# Designing a nanobody against a BolA family regulator

The target was a BolA family transcriptional regulator from unclassified Candidatus Pelagibacter.

Target sequence: MKLEDNIKLKLEKNFSISNIKVVNNSKYHSNHKDSPNNNNSHFLIKIQNRSLSKENKLLVHRQIYSILKDEMKIIHALEIQISE

Starting nanobody, numbered sequentially along the chain: QVQLVESGGGSVQAGGSLRLSCAASGKSLDDYFMGWFRQAPGKEREGVAALLAFIEIAYYADSVKGRFTVSLDNAKNTVYLQMNSLKPEDTALYYCAAKLPGYFGGIEVDKYRYWGQGTQVTVSA

Predicted starting complex, target first:
């Protein structure tokens, strides 16, 4: 299973929502010294959910990092976008 | 706003050790992504280590893995960089930096917003 698929499943389960999008952007950073030979280094998470977009952003982001604790051992960069 | 002050720099012979400190005021460091960066004369600033303290995960540049350790003391609101087996190429001005959660860039310089003034580390052969 691809890491982006695992991230999507974990987040959808933990927030009880669907249609979370996870984008693997690692190929756009593979030519730099900081991530040679790592196809799982840079990710973007997009969540379109009105309830979450109204929550305290610091708390929601910390929840996401905690849910993904094991994945963060592999990931070098993560961007989180939450919208209505 | 958070203010960061580095200390613990100095001169040491190759093979030696130093511990850098980064004391923060204003906000708890547990709410921030913390990083250590360095800049040698004539070179660009580069990432050394980063810490996601609340999930206890640290990141290191390949050049320092196994030699450097980053940690947080919540009671003192201070981040440390323990530097062992120092080499002359580790000579640089070392900076501590912080950013809020929302995007985590690991040791990528351009993702950090708050910076200390730096502490000099000089490693002689």
């Amino acid at each position: 299973m691809k890491l982006e698929d695992n991230i999507k499943l974990k987040l959808e389960k933990n927030f009880s929502i669907s249609n979370i999008k996870v984008v693997n952007n690692s190929k756009y950073h593979s030519n730099h010294k900081d991530s040679p030979n790592n196809n799982n280094s840079h990710f973007l998470i997009k969540i379109q959910n009105r309830s979450l977009s109204k929550e305290n952003k610091l708390l929601v982001h910390r929840q996401i990092y905690s849910i993904l604790k094991d994945e963060m051992k592999i990931i070098h960069a993560l961007e989180i976008q939450i919208s209505e | 706003q958070v203010q960061l002050v580095e200390s613990g720099g100095g001169s040491v012979q190759a093979g030696g050790s130093l511990r850098l400190s980064c004391a923060a005021s204003g906000k708890s460091l547990d709410d921030y992504f913390m990083g250590w960066f360095r800049q040698a004369p004539g070179k660009e600033r580069e990432g050394v280590a980063a810490l996601l303290a609340f999930i206890e995960i640290a990141y290191y540049a390949d050049s320092v893995k196994g030699r450097f350790t980053v940690s947080l003391d919540n009671a003192k609101n201070t981040v440390y960089l323990q530097m062992n087996s120092l080499k002359p190429e580790d000579t640089a001005l070392y900076y501590c930096a912080a950013k809020l959660p929302g995007y985590f860039g690991g040791i990528e310089v351009d993702k950090y917003r708050y910076w200390g003034q730096g502490t000099q580390v000089t490693v002689s052969a």

All structures and binding outcomes here were predicted by computation, and none was measured in a laboratory.

## Round 1: I55E, P101A, F104R

Together, I55E, P101A and F104R were predicted to bind worse than the starting nanobody, which remained the running best. Originally, I55 in CDR2 lay against the target's helical residues Y65, S66, K69 and M72. In CDR3, P101 touched target L58, while F104 met target Y65, M72 and H76 and formed a backbone hydrogen bond with target L78.

The variant could not be placed reliably on the target. Burying charges where hydrophobic side chains had been was a plausible cost, though no single substitution could be blamed.

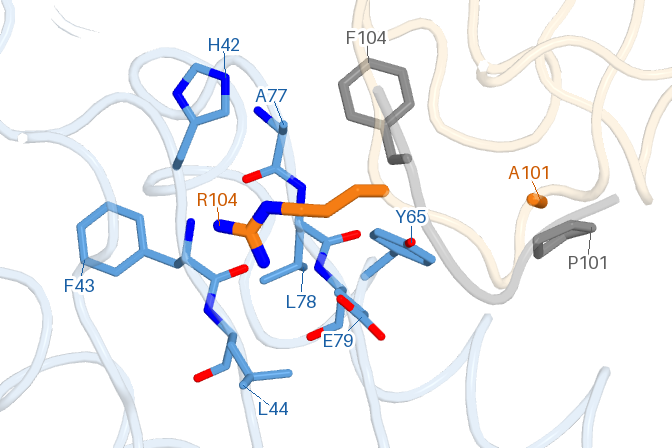
F104R and P101A, with the variant laid onto the earlier pose, showing old side chains in gray, new ones in orange and target residues, including Y65, A77 and L78, in blue. Throughout, dashed lines are the polar contacts of just the one model drawn; the description keeps to bonds found in a majority of the models.

## Round 2: I55Y, P101Q

The pair I55Y and P101Q scored below the running best and was dropped. No dependable pose emerged. Tyrosine may have been too bulky for the binder's I55 site on the helix, and glutamine gave up the rigid proline ring that had met target L58.

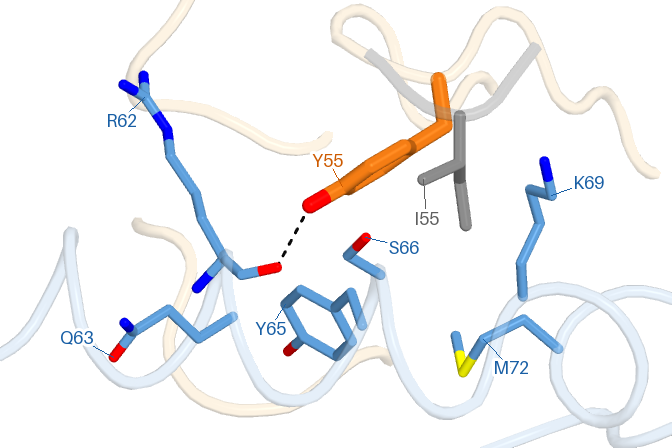
I55Y beside target Y65, S66, K69 and M72.

## Round 3: D30Y, F104I, G105L

Combining D30Y, F104I and G105L was expected to hurt binding, so the running best stood. The binder's D30, in CDR1, had made a salt bridge and a backbone hydrogen bond with target R62, and G105 had only grazed target H76 and A77. The new arrangement was uncertain, but tyrosine could not supply the salt bridge, and isoleucine lacked the flat ring of F104.

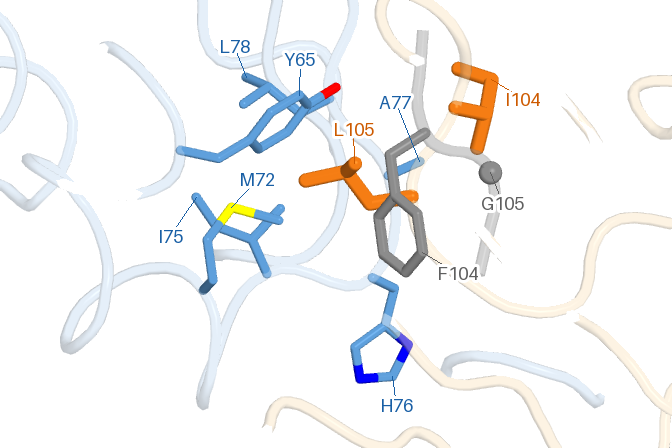
F104I and G105L, with the variant laid onto the earlier pose, near target Y65, M72, H76 and A77.

## Round 4: I57V, F104I, G105P

With I57V, F104I and G105P, the nanobody was predicted to bind worse, and the set was discarded. Valine shortened the binder's I57, which had rested on target K69 and M72, while proline restricted the backbone beside position 104. Without a trustworthy pose, their effects could not be separated from the loss of the F104 ring.

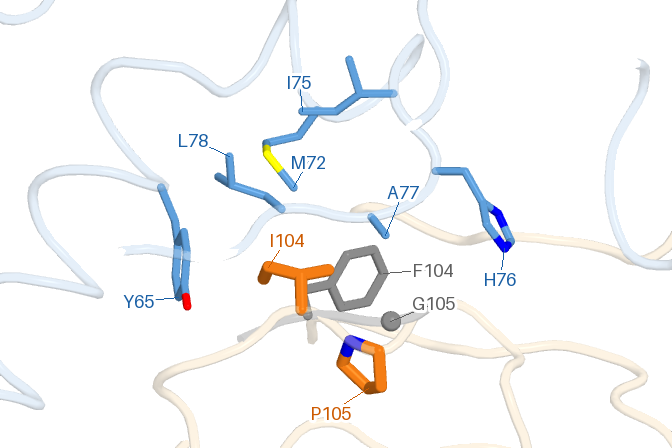
F104I and G105P near target M72, H76, A77 and L78.

## Round 5: I55Y, F104Y

The substitutions I55Y and F104Y scored below the running best and were not kept. The binding geometry was unresolved. F104Y preserved the ring but added a hydroxyl, which can be costly to bury near residues such as target M72. However, I55Y had also appeared in round 2 and might alone have explained the decline.

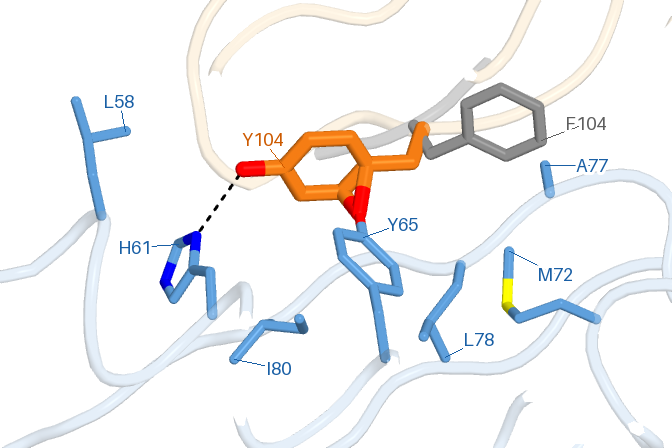
F104Y among target H61, Y65, M72 and L78.

## Round 6: D31P, F54Y, F104M

D31P, F54Y and F104M were jointly expected to hurt, leaving the starting design as the running best. The binder's D31 had touched target L58 and formed a salt bridge with R62, while F54 in CDR2 had leaned on target R62 and Y65. The variant had no convincing pose. Losing the D31 charge, adding a hydroxyl or trading a ring for flexible methionine could each have contributed.

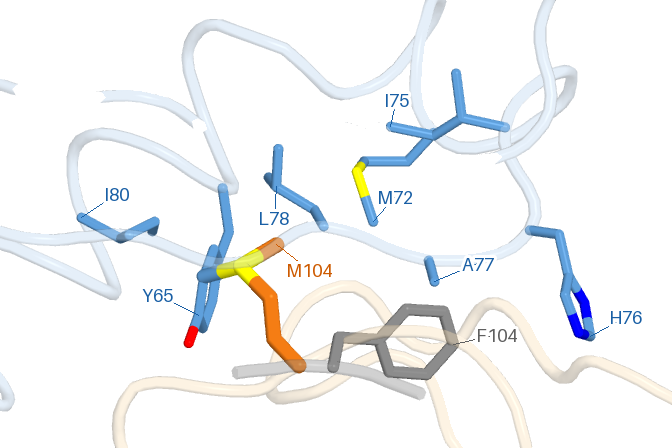
F104M near target Y65, M72, H76 and L78.

## Round 7: G102L, G105A

The variant carrying G102L and G105A was predicted to bind better and became the running best. The binder's G102 had offered only backbone hydrogen bonds, to target H61 and I80. Leucine kept the H61 bond and lost the one to I80, but its side chain settled against target K57, L58 and H61. A105, like the glycine before it, only brushed target H76 and A77.

Nearby, the binder's P101 gained a backbone hydrogen bond to target Y65, and F104 reached target A77. Covering more of the helix with a nonpolar side chain was a likely benefit, although alanine could also have helped by steadying the loop.

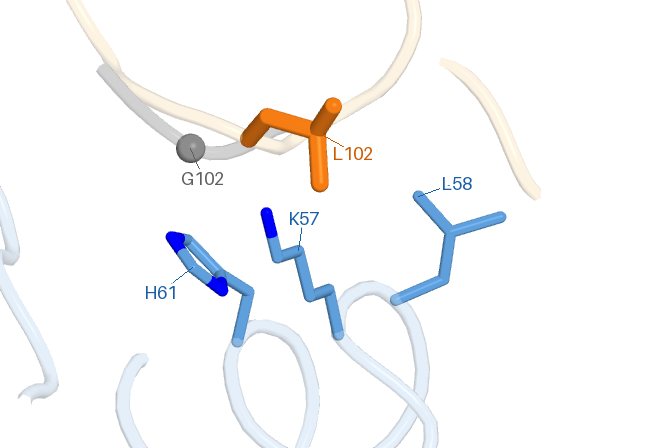
G102L beside target K57, L58 and H61.

## Round 8: F54R, L100E

F54R with L100E scored far below the new running best and was set aside. The binder's F54 had covered target R62 and Y65, and L100 in CDR3 had touched target L58. No reliable pose remained. Arginine might have been repelled by target R62, and glutamate was a poor chemical match for a leucine surface.

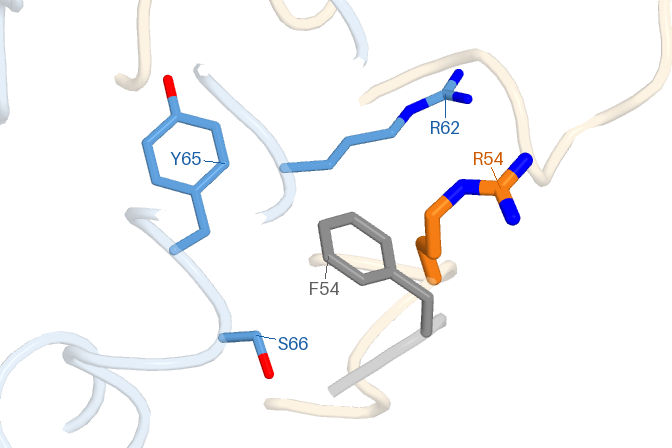
F54R near target R62, Y65 and S66.

## Round 9: F54E, L100V

Introducing F54E and L100V was expected to hurt greatly, and the running best was unchanged. This variant also could not be positioned with confidence. Glutamate could in principle have paired with target R62, yet neither charge at binder position 54 had fared well. That suggested a need for nonpolar contact there, although both rounds also replaced the binder's L100, and valine may have been too short to reach target L58.

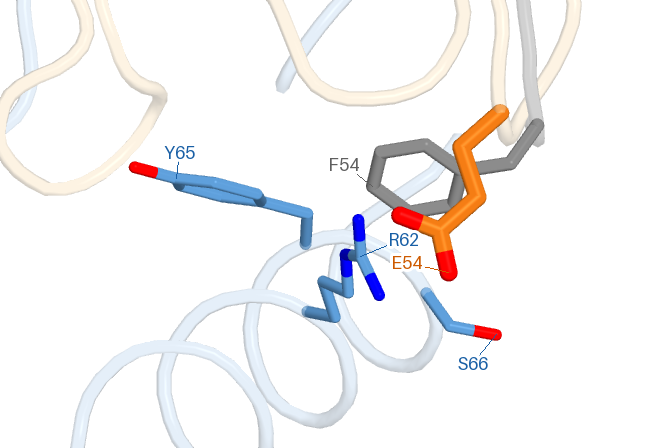
F54E near target R62, Y65 and S66.

## Round 10: M34I, G106P

M34I and G106P scored about level with the running best and were not adopted. Binder position 34, in CDR1, had no lasting target contact with either side chain. G106 in CDR3 had shared a backbone hydrogen bond with target H76, whereas proline, which has no amide hydrogen, only skimmed that residue. The binder's I55 also lost target M72. These contacts were apparently dispensable, or their loss was offset.

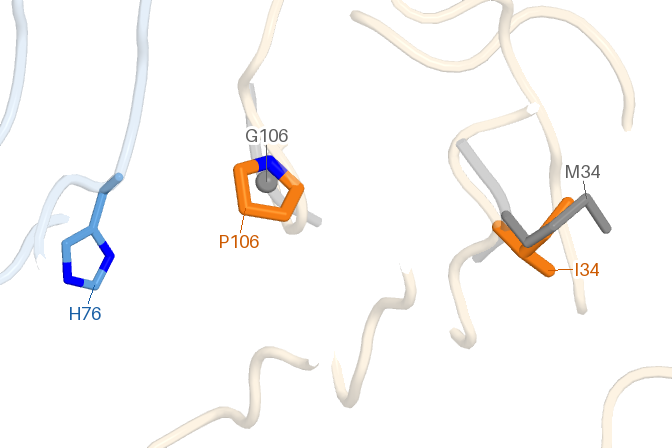
G106P and M34I, with target H76.

## Round 11: I55L, G106P

Pairing I55L with G106P was predicted to improve binding, and both entered the running best. The binder's L55 retained target Y65 and S66 but not K69 or M72, and I57 lost target K69 and M72 as well. P106 again gave up the hydrogen bond to target H76.

These losses did not explain the gain. Comparison with round 10 pointed toward leucine, perhaps for its different branching, but M34I in that round prevented a clean comparison.

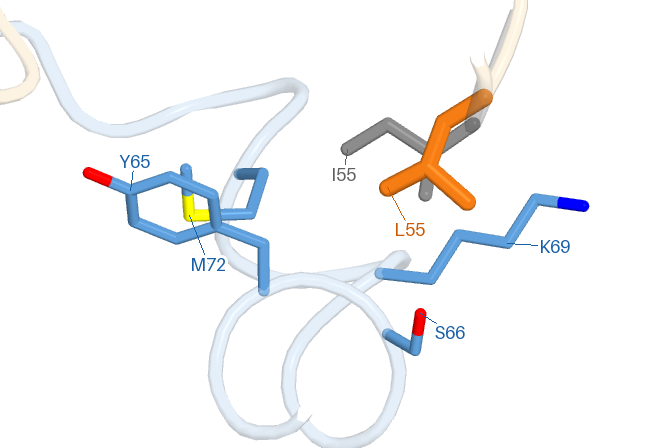
I55L beside target Y65, S66, K69 and M72.

## Round 12: F54L, I57N, V109P

The set F54L, I57N and V109P scored far below the running best and was rejected. The binder's L54 kept target R62 but lost Y65. I57, by then resting on target K73, became an asparagine only loosely adjacent to target K69, M72 and K73. Position 109 in CDR3 had no persistent contact before or after, and the binder's D30 lost its backbone hydrogen bond to target R62. Thinner contact along the helix was one possible cause.

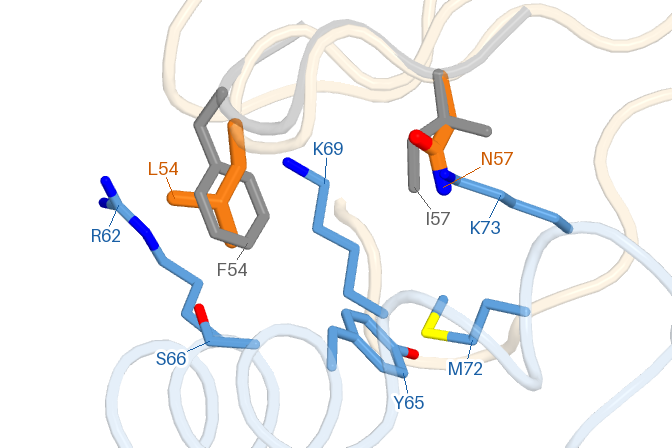
F54L and I57N near target R62, Y65, K69, M72 and K73.

## Round 13: F33I, F54L, I57N

With F33I, F54L and I57N, the design was predicted to bind better, and it became the running best. The binder's F33 in CDR1 had touched target Y65 at the start, but by now neither it nor its replacement held a steady contact. L54 and N57 behaved as in round 12. The binder's L55 exchanged target S66 for M72, and A105 came to rest on target A77.

The two rounds differed only in carrying F33I or V109P, so thinner contact at positions 54 and 57 could not by itself explain round 12. Residues away from direct contact may have altered how the loops sat.

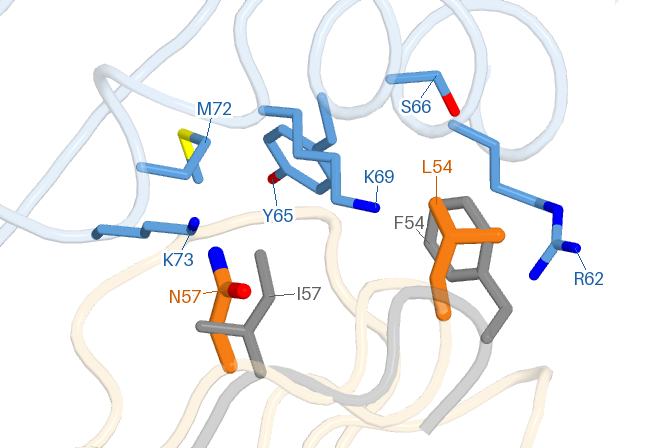
F54L and I57N near target R62, Y65, K69, M72 and K73.

## Round 14: D30S, I107L, R113D

D30S, I107L and R113D together scored above the running best and were carried forward. The binder's D30, no longer in a salt bridge, had retained a backbone hydrogen bond to target R62, which serine reduced to a glancing contact. CDR3 positions 107 and 113 made no steady contact in either form, but the binder's Y103 gained target L78.

The contacts offered little explanation. R113D might have suited the lysine- and arginine-rich target surface, but its effect was not isolated.

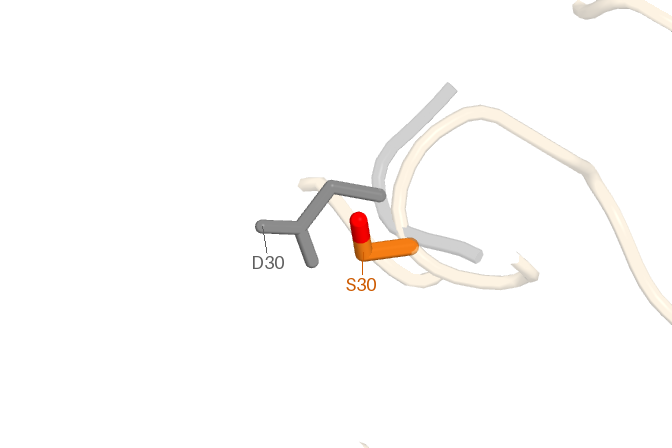
D30S, with no target residue close enough to be drawn.

## Round 15: E56D, A58P, V109P

E56D, A58P and V109P were expected to make little difference, and the running best was retained. Neither the binder's CDR2 positions 56 and 58 nor its position 109 engaged the target steadily, before or after. The result suggested that V109P was not harmful in every setting.

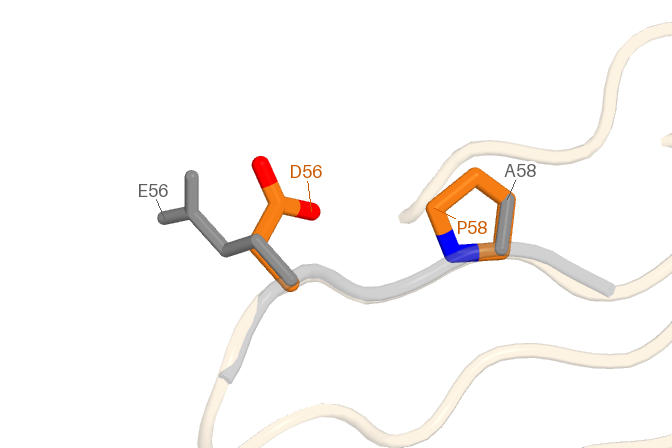
E56D and A58P, with no target residue close enough to be drawn.

## Round 16: K99M, V109P

The combination of K99M and V109P was predicted to bind about as well as the running best and was not taken up. Neither CDR3 position had a lasting target contact with its old or new residue. The binder's Y103 lost target L78 and A105 lost target A77, suggesting that neither contact was decisive.

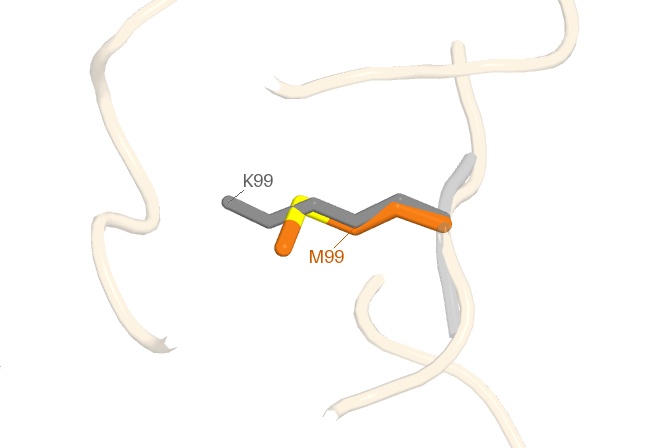
K99M, with no target residue close enough to be drawn.

## The best design

The round 14 design was the best overall, with a confidently modelled interface and far better predicted binding than the start. It carried D30S, F33I, F54L, I55L, I57N, G102L, G105A, G106P, I107L and R113D.

Final sequence: QVQLVESGGGSVQAGGSLRLSCAASGKSLSDYIMGWFRQAPGKEREGVAALLALLENAYYADSVKGRFTVSLDNAKNTVYLQMNSLKPEDTALYYCAAKLPLYFAPLEVDKYDYWGQGTQVTVSA

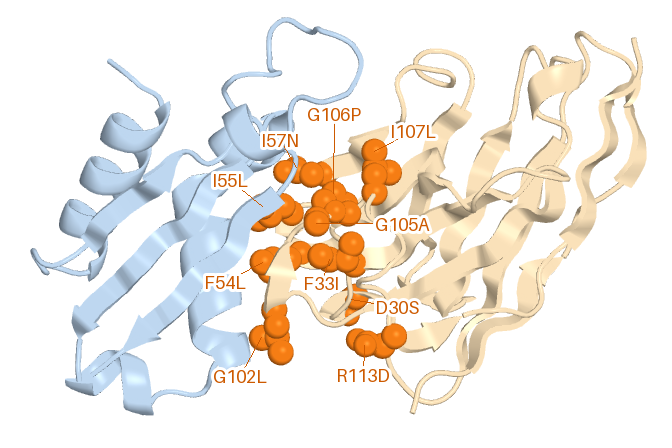
The final complex, with the target in pale blue, the binder in pale orange and side chains that differ from the start as orange spheres.

## What the target wants from a binder

The predictions favored nonpolar coverage of the target's helical face, supported by backbone hydrogen bonds. In CDR3, P101 met target L58 and Y65, with a backbone bond to Y65, and L102 covered target K57, L58 and H61, with a backbone bond to H61. The aromatic Y103 lay along target L78 and E79, and the small A105 rested on target A77. F104 spanned target Y65, M72 and I75 through L78, pairing its backbone with L78. Every variant replacing it fared worse, though always with other substitutions present.

In CDR2, the predictions favored medium-sized hydrophobic side chains. In the final model, L54 met target R62 and Y65, and L55 met target Y65, K69 and M72. The binder's Y59 added a ring against target M72 and K73 and a hydrogen bond to the M72 backbone.

With the same caution about combined substitutions, the predictions argued against charges at binder positions 54, 55, 100 and 104, tyrosine at 55, and replacing L100 or P101. They did not require the original salt bridges to target R62, and they favored judging each substitution together with its companions.